# Swaps in an antibody Fv directed at a DUF3088 family protein

The target is a DUF3088 family protein from an unclassified Ensifer, possibly a single domain of it.

Target sequence: MTTQKLFLLTPGFEADGEKQFCPDCMLLEGVLAVFGQETAGLEVVRVPFAKPRKLLVDLVGEEHQSCPALVREVNGRLVAIDDPKQILAVLHEDFGIPTARGMA

The site comprises a pair of strands joined by a turn, a neighboring helix and loop, and the N-terminal segment.

Starting Fv: VH: EVQLQQPGPVLVKPGASVRMSCKASGYNIKNHFMNWVKQSHGKSLEWIGIISPAFGTTKYNQKFKGKATLTVDTSSSTAYMELNSLTSEDSAVYYCTRGVKSVYSKGGTSYWGQGTSVTVSS VL: DVVLTQTPLSLPVNIGDQASISCKSTKSLHLVNGISNLDWYLQKPGQSPQLLIYLASNRASGVPDRFSGSGSGTDFTLKISRVEAEDLGVYYCFQMSGTYTFGSGTKLEIK

The two are predicted to dock like this:
């Protein structure tokens, strides 16, 4: 049973007339790829660049669509962590991934 | 439009069980919390429990552990509460309610069923 | 358990008066980022409760701006700047920190 969902932008999107990716989302994709055993219980949801990002909006509303977003259930409310440093800290605490060097 | 529909009054015997429904319409029940609330006649509101289908969580007021069971059937968009081993102290109005789920909501509100009155008589 | 103490328990008013209701918690209701997990409800006679204020200070949709909530941590206040007849009923605070509890209620009634 998971109380957390990690939302990431699908890589390889077009923005401002050029192909781009979200650097913070790719950081987390790398963490998931390397530490997949530790994070196996984490639900990961990939959403398109284009808004509205329905799966995320359905949980936390239209005004919080930035990715990455770690959506958590806390005391009867949904909260989202969108700072990659804080997301990595939670993944270390809850899933046991190594600490991120230089991001403390 | 968001609506929560609850059945009308029920009369039950002591020792029996009752399962009451809360049919949700106008939204996806999977993406929201559902709370259940008891109100005895002339008394304050008392929280029973909360269920979150999206996160697979169910939490009960300690007073109602073993008394109440919360479930959700997402295919029928219906939440259920079962009360077992009924006594006269269980006579009350029981509400289902959907509150504001996100800390980022602007202009949110709660939705309440009209309540199911349960009368336990010997 | 977290106990919510509402004062006063009964608040007689004239139409047009200001009204203030206190809710004090035995435990901090801090959720995240300075946000307190405290809601206010009104139950009018014969009706289901309705949300007035969520997360201490946010007015729910459709609630007039004469209602305001304030406070953080353990001390919270609901204010009504000018009471109208439709505001009469019982006001409850509600918290979701550990155990989830309602306050005992404050009955707003005509003098």
């Amino acid at each position: 049973m998971t109380t957390q969902k990690l939302f990431l932008l699908t890589p390889g999107f077009e923005a401002d007339g050029e192909k781009q990716f979200c650097p913070d989302c790719m950081l987390l994709e790398g963490v998931l790829a390397v530490f997949g055993q530790e994070t196996a219980g984490l639900e990961v949801v990939r959403v398109p660049f284009a808004k509205p990002r329905k799966l995320l909006v359905d949980l936390v509303g239209e005004e919080h669509q930035s990715c990455p977003a770690l959506v958590r259930e806390v005391n009867g409310r949904l909260v989202a962590i969108d700072d990659p440093k804080q997301i990595l800290a939670v993944l270390h605490e809850d899933f046991g991934i190594p600490t991120a060097r230089g991001m403390a | 439009e968001v609506q929560l529909q609850q059945p009308g009054p029920v009369l039950v015997k002591p020792g029996a069980s009752v399962r009451m429904s809360c049919k949700a319409s106008g939204y996806n029940i999977k993406n929201h919390f559902m709370n259940w609330v008891k109100q005895s006649h002339g008394k304050s509101l008392e929280w029973i429990g909360i269920i979150s289908p999206a996160f697979g969580t169910t939490k009960y007021n300690q007073k109602f552990k073993g008394k109440a069971t919360l479930t959700v059937d997402t295919s029928s968009s219906t939440a259920y509460m079962e009360l077992n081993s009924l006594t006269s102290e269980d006579s009350a109005v029981y509400y289902c309610t959907r509150g504001v789920k996100s800390v980022y909501s602007k202009g949110g509100t709660s939705y309440w069923g009209q309540g199911t009155s349960v009368t336990v008589s010997s | 358990d977290v106990v919510l103490t509402q004062t006063p328990l009964s608040l007689p008013v004239n139409i047009g008066d200001q009204a203030s209701i206190s809710c004090k918690s035995t435990k901090s209701l801090h959720l995240v980022n300075g946000i307190s997990n405290l809601d206010w409800y009104l139950q009018k006679p014969g009706q289901s409760p309705q949300l007035l204020i969520y997360l201490a200070s946010n007015r729910a949709s459709g609630v007039p701006d004469r209602f305001s909530g304030s406070g953080s941590g353990t001390d919270f206040t609901l204010k009504i700047s000018r009471v109208e007849a439709e505001d009469l009923g019982v006001y409850y605070c509600f918290q979701m920190s550990g155990t989830y509890t309602f306050g005992s209620g404050t009955k707003l009634e005509i003098k």

Numbering is sequential along each chain and follows no antibody scheme. Binder residues are marked heavy-chain or light-chain. On the target, the strands and turn span V71 to A80, and the helix contributes D58 to V60. All structures are modeled and every binding outcome is predicted from them, not measured. Each variant is compared with the template, the best design so far.

## Heavy-chain S102N + Y104I + light-chain N37T

In CDR-H3, heavy-chain S102 touches target V60 and hydrogen-bonds to its backbone, while heavy-chain Y104 covers target V60, H64, V79 and A80. Light-chain N37 hydrogen-bonds to target N75 and R77. The predicted effect of these swaps is strongly unfavorable for binding. No reliable pose emerges, so the loss cannot be traced to a particular contact.

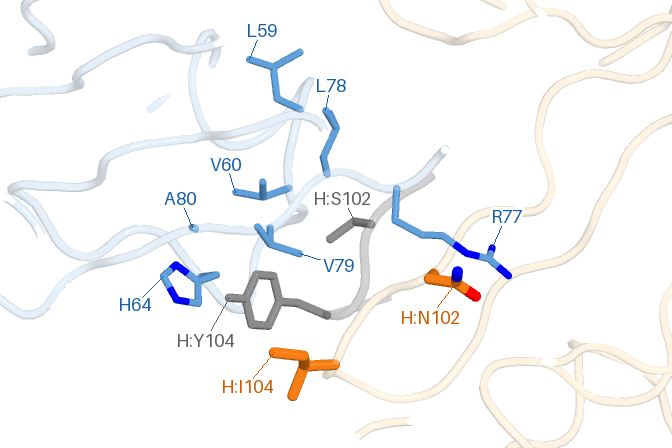
Heavy-chain Y104I + S102N overlaid on the template pose near target V60, H64 and A80, with old side chains gray, new ones orange and target residues blue. These views use one predicted model apiece and draw its polar contacts as dashes; the text counts only contacts that most of the models share.

## Heavy-chain F55Y

Heavy-chain F55, in CDR-H2, lies against target T3, Q4, K5, E73 and L78. Following the swap to tyrosine, the Fv is predicted to bind much less tightly. Its placement is uncertain, but only a hydroxyl is added, which suggests little tolerance here for extra length or polarity.

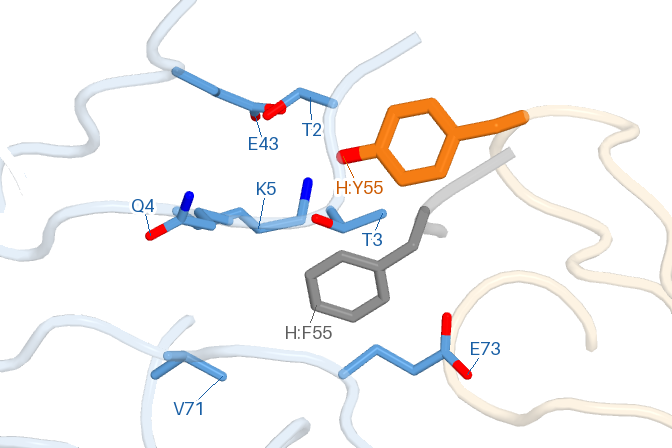
Heavy-chain F55Y overlaid on the template pose near target T3, K5 and E73.

## Heavy-chain F33L + F55W + V100M

Heavy-chain F33, in CDR-H1, rests on target E73, G76, R77 and L78. Heavy-chain F55 meets the target's N-terminal segment, and the heavy-chain V100 backbone hydrogen-bonds to target R77. Should these swaps be adopted, the target is expected to be held far more weakly. The model gives no dependable pose. Reshaping both aromatic contacts may spoil the fit, though no swap is isolated.

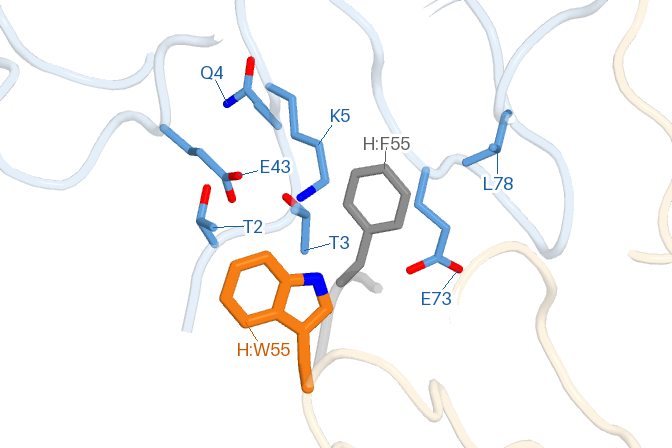
Heavy-chain F55W overlaid on the template pose near target K5, E73 and L78.

## Heavy-chain T57E

Heavy-chain T57, in CDR-H2, hydrogen-bonds to target E73. The computed effect of glutamate here is unfavorable for binding. The new contacts are unresolved, but replacing a hydroxyl donor with a carboxylate plausibly repels target E73.

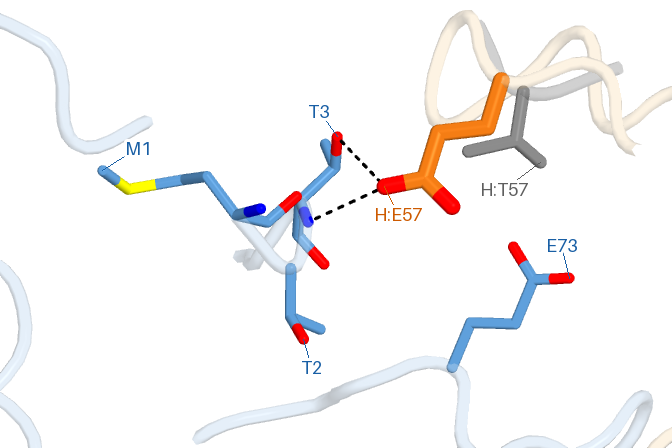
Heavy-chain T57E with target M1, T2, T3 and E73.

## Heavy-chain F33Y + V103L + light-chain L55M

Heavy-chain F33 and V103 and light-chain L55 all touch target R77. Heavy-chain V103 also contacts target V79 and pairs with the backbone of target L78. After these swaps, modeled binding is much weaker. No pose is convincing. The changes are conservative, so the packing around the arginine may be sensitive to shape.

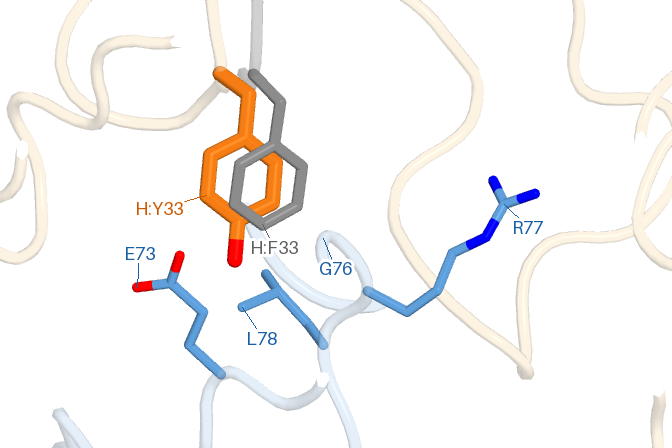
Heavy-chain F33Y with target E73, G76, R77 and L78.

## Heavy-chain F55H

Histidine replaces the heavy-chain F55 ring that bridges the target's N-terminal segment and L78. With this swap, the target is predicted to be held more weakly. The pose is again uncertain. Together with the tyrosine result, this suggests a preference for a nonpolar ring.

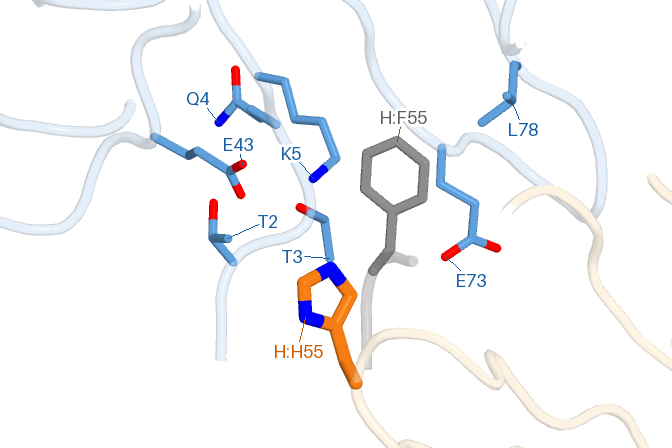
Heavy-chain F55H overlaid on the template pose near target K5, E73 and L78.

## Heavy-chain F33A + K101N + K106P

Heavy-chain F33 covers the target's turn. In CDR-H3, heavy-chain K101 reaches target D58 and L59, and heavy-chain K106 forms a salt bridge with target E63. The predicted effect is unfavorable for binding. Neither alanine nor proline keeps a stable contact, while asparagine retains the backbone bond to target L78 and lies against it but misses the helix. Any of these losses could contribute, and the starting Fv remains the template.

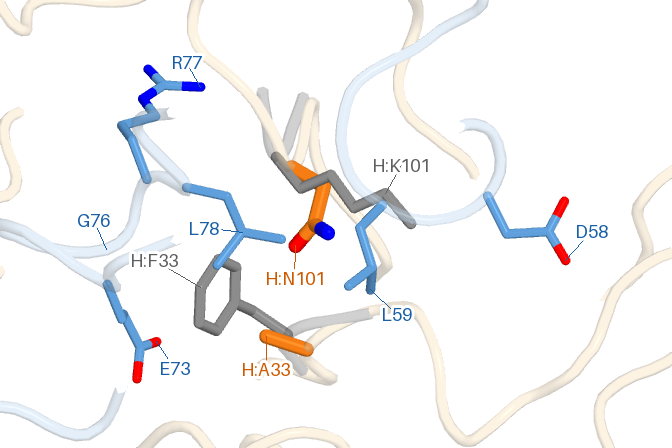
Heavy-chain K101N + F33A with target D58, L59, E73 and L78.

## Heavy-chain S52F

Heavy-chain S52, in CDR-H2, has no consistent contact with the target. Following the swap to phenylalanine, the Fv is predicted to bind more tightly. The ring settles against target L78, and the added nonpolar contact probably outweighs the loss of packing between heavy-chain S102 and target V60. This variant becomes the template.

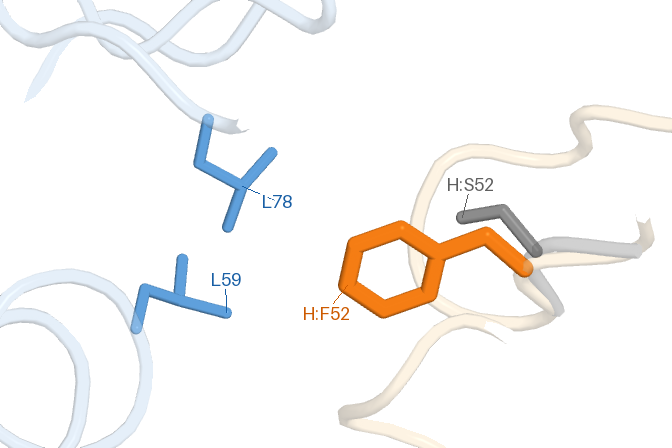
Heavy-chain S52F with target L59 and L78.

## Heavy-chain S102E + light-chain M96V + Y100W

Heavy-chain S102 now touches target L78. In CDR-L3, light-chain M96 lies against target R77, and light-chain Y100 contacts target N75 and hydrogen-bonds to the G76 backbone. Should these swaps be adopted, a far weaker hold on the target is expected. The variant cannot be placed reliably. A charge beside nonpolar surface and the missing tyrosine hydroxyl are both possible causes.

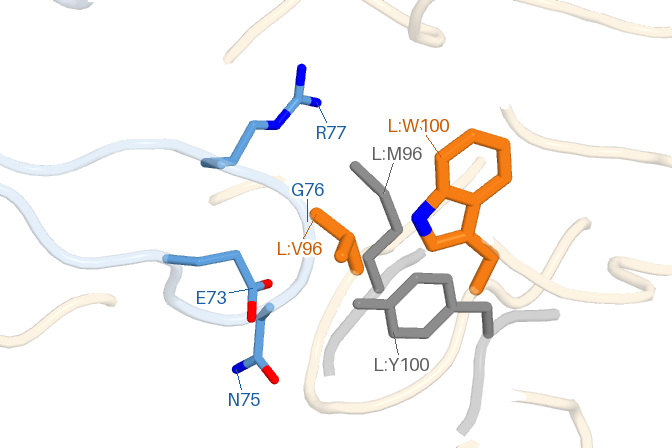
Light-chain M96V + Y100W overlaid on the template pose near target N75, G76 and R77.

## Light-chain S97N

Light-chain S97, in CDR-L3, only grazes target N75. The computed effect of asparagine is roughly neutral for binding. It hydrogen-bonds to target N75, which light-chain L31 now also touches. The new bond may simply replace one with water, and the template is unchanged.

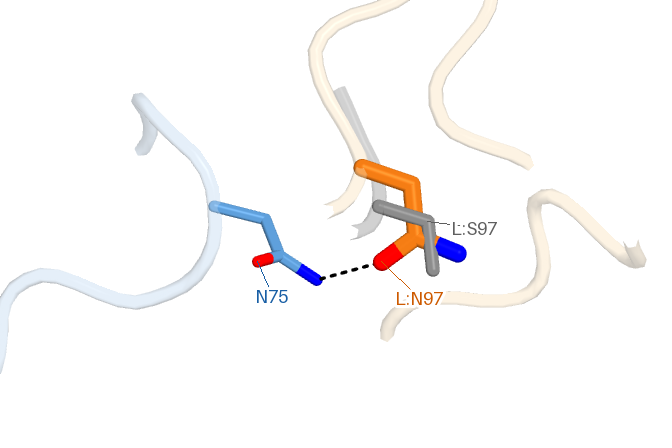
Light-chain S97N with target N75.

## Heavy-chain S102F

Heavy-chain S102 offers a small polar side chain to target L78. Following the swap to phenylalanine, the Fv is predicted to bind much more tightly. The ring contacts target V60, H64, L78, V79 and A80, apparently filling a largely nonpolar hollow between helix and strand. Heavy-chain Y104 gives up its packing on target V79 and A80 and its bond to the latter. Heavy-chain T57 regains its bond to target E73, and heavy-chain K101 adds one to the target L59 backbone. The swap is carried forward.

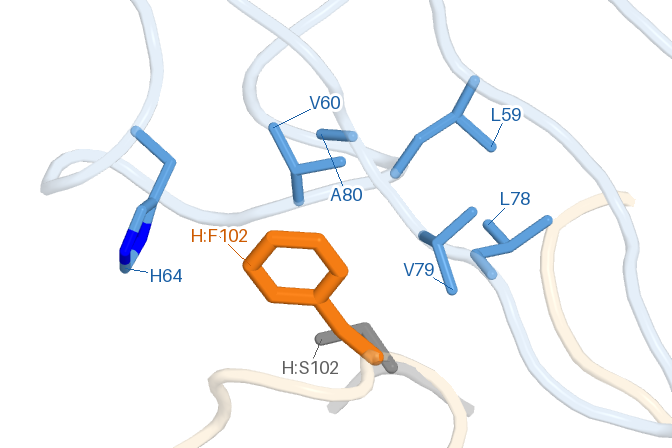
Heavy-chain S102F with target V60, H64, L78, V79 and A80.

## Heavy-chain I50Y + light-chain L31V + N37F

Heavy-chain I50, in CDR-H2, scarcely reaches target G76. In CDR-L1, light-chain L31 touches target V74 and R77, and light-chain N37 hydrogen-bonds to target N75 and R77. With these swaps adopted, the target is expected to be held more tightly.

The tyrosine hydrogen-bonds to target E73 and rests against it and G76. The valine touches target N75, and the phenylalanine covers N75 and R77. Heavy-chain F55 and T57 gain contacts with target T2 and M1, respectively, while heavy-chain N31 and F55 leave target L59 and light-chain M96 leaves target R77. Fuller enclosure of the turn may explain the gain, but no single swap can be credited. All three enter the template.

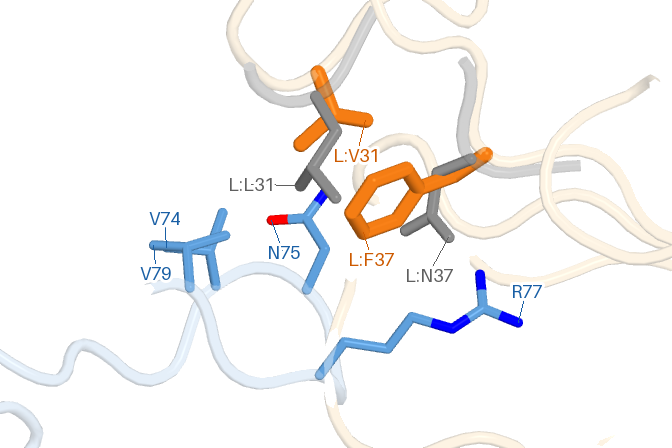
Light-chain N37F + L31V with target V74, N75, R77 and V79.

## Heavy-chain F55A

Heavy-chain F55 now contacts target T2 through K5, E73 and L78, with a backbone bond to T2. The predicted effect of alanine is strongly unfavorable for binding. No trustworthy pose remains. Removing the ring probably empties a space that phenylalanine fits closely.

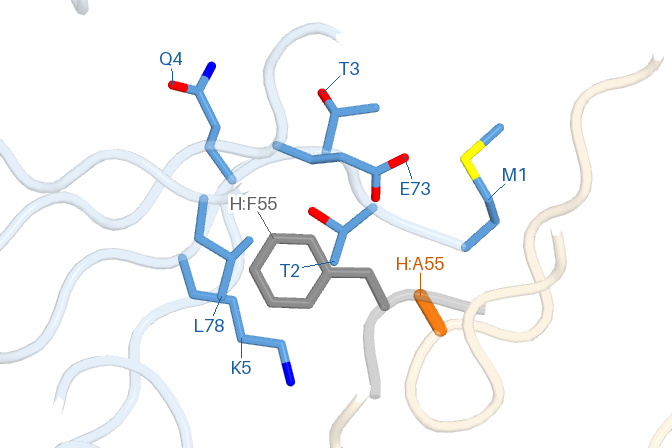
Heavy-chain F55A overlaid on the template pose near target T2, K5, E73 and L78.

## Heavy-chain G56S

Heavy-chain G56, in CDR-H2, brushes target M1. Following the swap to serine, the Fv is predicted to bind about as tightly as the template. Serine finds no lasting contact. Heavy-chain F55 and T57 trade target T2 and M1 for L59 and T3, perhaps an even exchange. The swap is not kept.

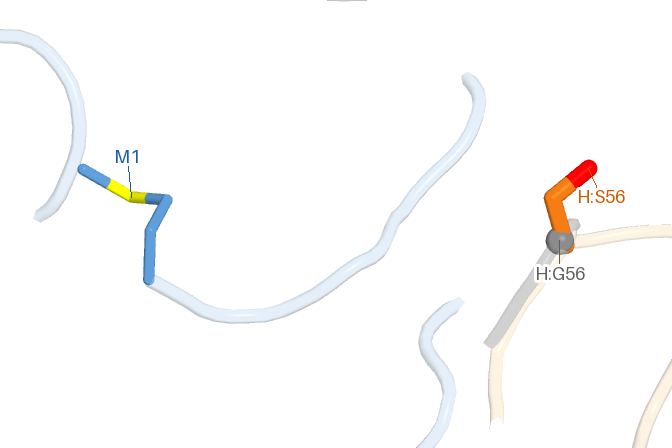
Heavy-chain G56S with target M1.

## Heavy-chain Y104S

Heavy-chain Y104 now only skims target H64 and A80. Should serine replace it, the target is expected to be held about equally tightly. Serine retains a marginal contact with target H64. The tyrosine is probably dispensable because heavy-chain F102 covers its former surface. The template stays the same.

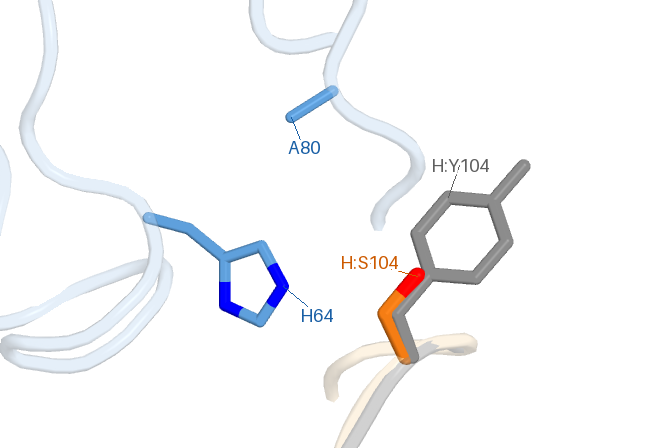
Heavy-chain Y104S with target H64 and A80.

## Heavy-chain F55M + light-chain F37E + Y100Q

Heavy-chain F55 lies along the target's N-terminal segment, light-chain F37 covers target N75 and R77, and light-chain Y100 bonds to the target backbone at N75 and G76. The modeled effect is strongly unfavorable for binding. The new contacts cannot be established. Replacing three rings with flexible side chains likely costs packing, and the swaps are not kept.

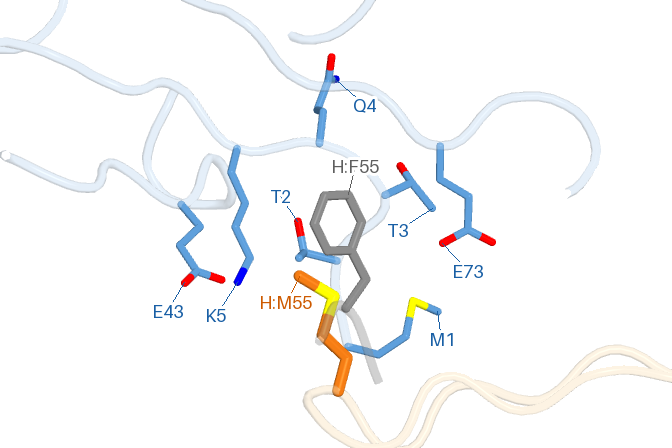
Heavy-chain F55M overlaid on the template pose near target T2, K5 and E73.

## Heavy-chain I50Y + S52F + S102F + light-chain L31V + N37F

The best design carries these five swaps. It has a confidently modeled interface and is predicted to bind far more tightly than the starting Fv.

Final Fv: VH: EVQLQQPGPVLVKPGASVRMSCKASGYNIKNHFMNWVKQSHGKSLEWIGYIFPAFGTTKYNQKFKGKATLTVDTSSSTAYMELNSLTSEDSAVYYCTRGVKFVYSKGGTSYWGQGTSVTVSS VL: DVVLTQTPLSLPVNIGDQASISCKSTKSLHVVNGISFLDWYLQKPGQSPQLLIYLASNRASGVPDRFSGSGSGTDFTLKISRVEAEDLGVYYCFQMSGTYTFGSGTKLEIK

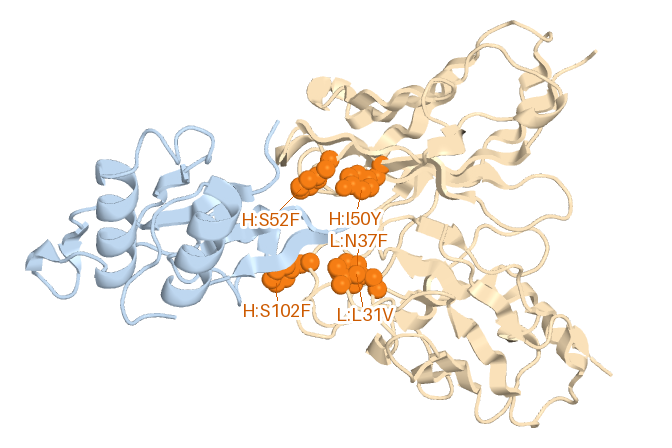
The final complex, with the target pale blue, the binder pale orange and side chains that differ from the start as orange spheres.

The predictions favor aromatic packing around target L78. The clearest evidence is for phenylalanine at heavy-chain positions 52, 55 and 102, each tested by a single swap. Heavy-chain F33 and Y50 and light-chain F37 and Y100 surround the target's turn, although their support comes from combined swaps. The favored design also keeps CDR-H3 backbone pairing with target L78, hydroxyl donors at heavy-chain 50 and 57 for target E73, and the untested salt bridge from light-chain D39 to target R77.

The predictions disfavor every replacement tried for heavy-chain F55, even similar rings, and a glutamate facing target E73. Polar swaps at lightly engaged positions, namely light-chain 97, heavy-chain 56 and, once heavy-chain F102 is present, heavy-chain 104, make little predicted difference.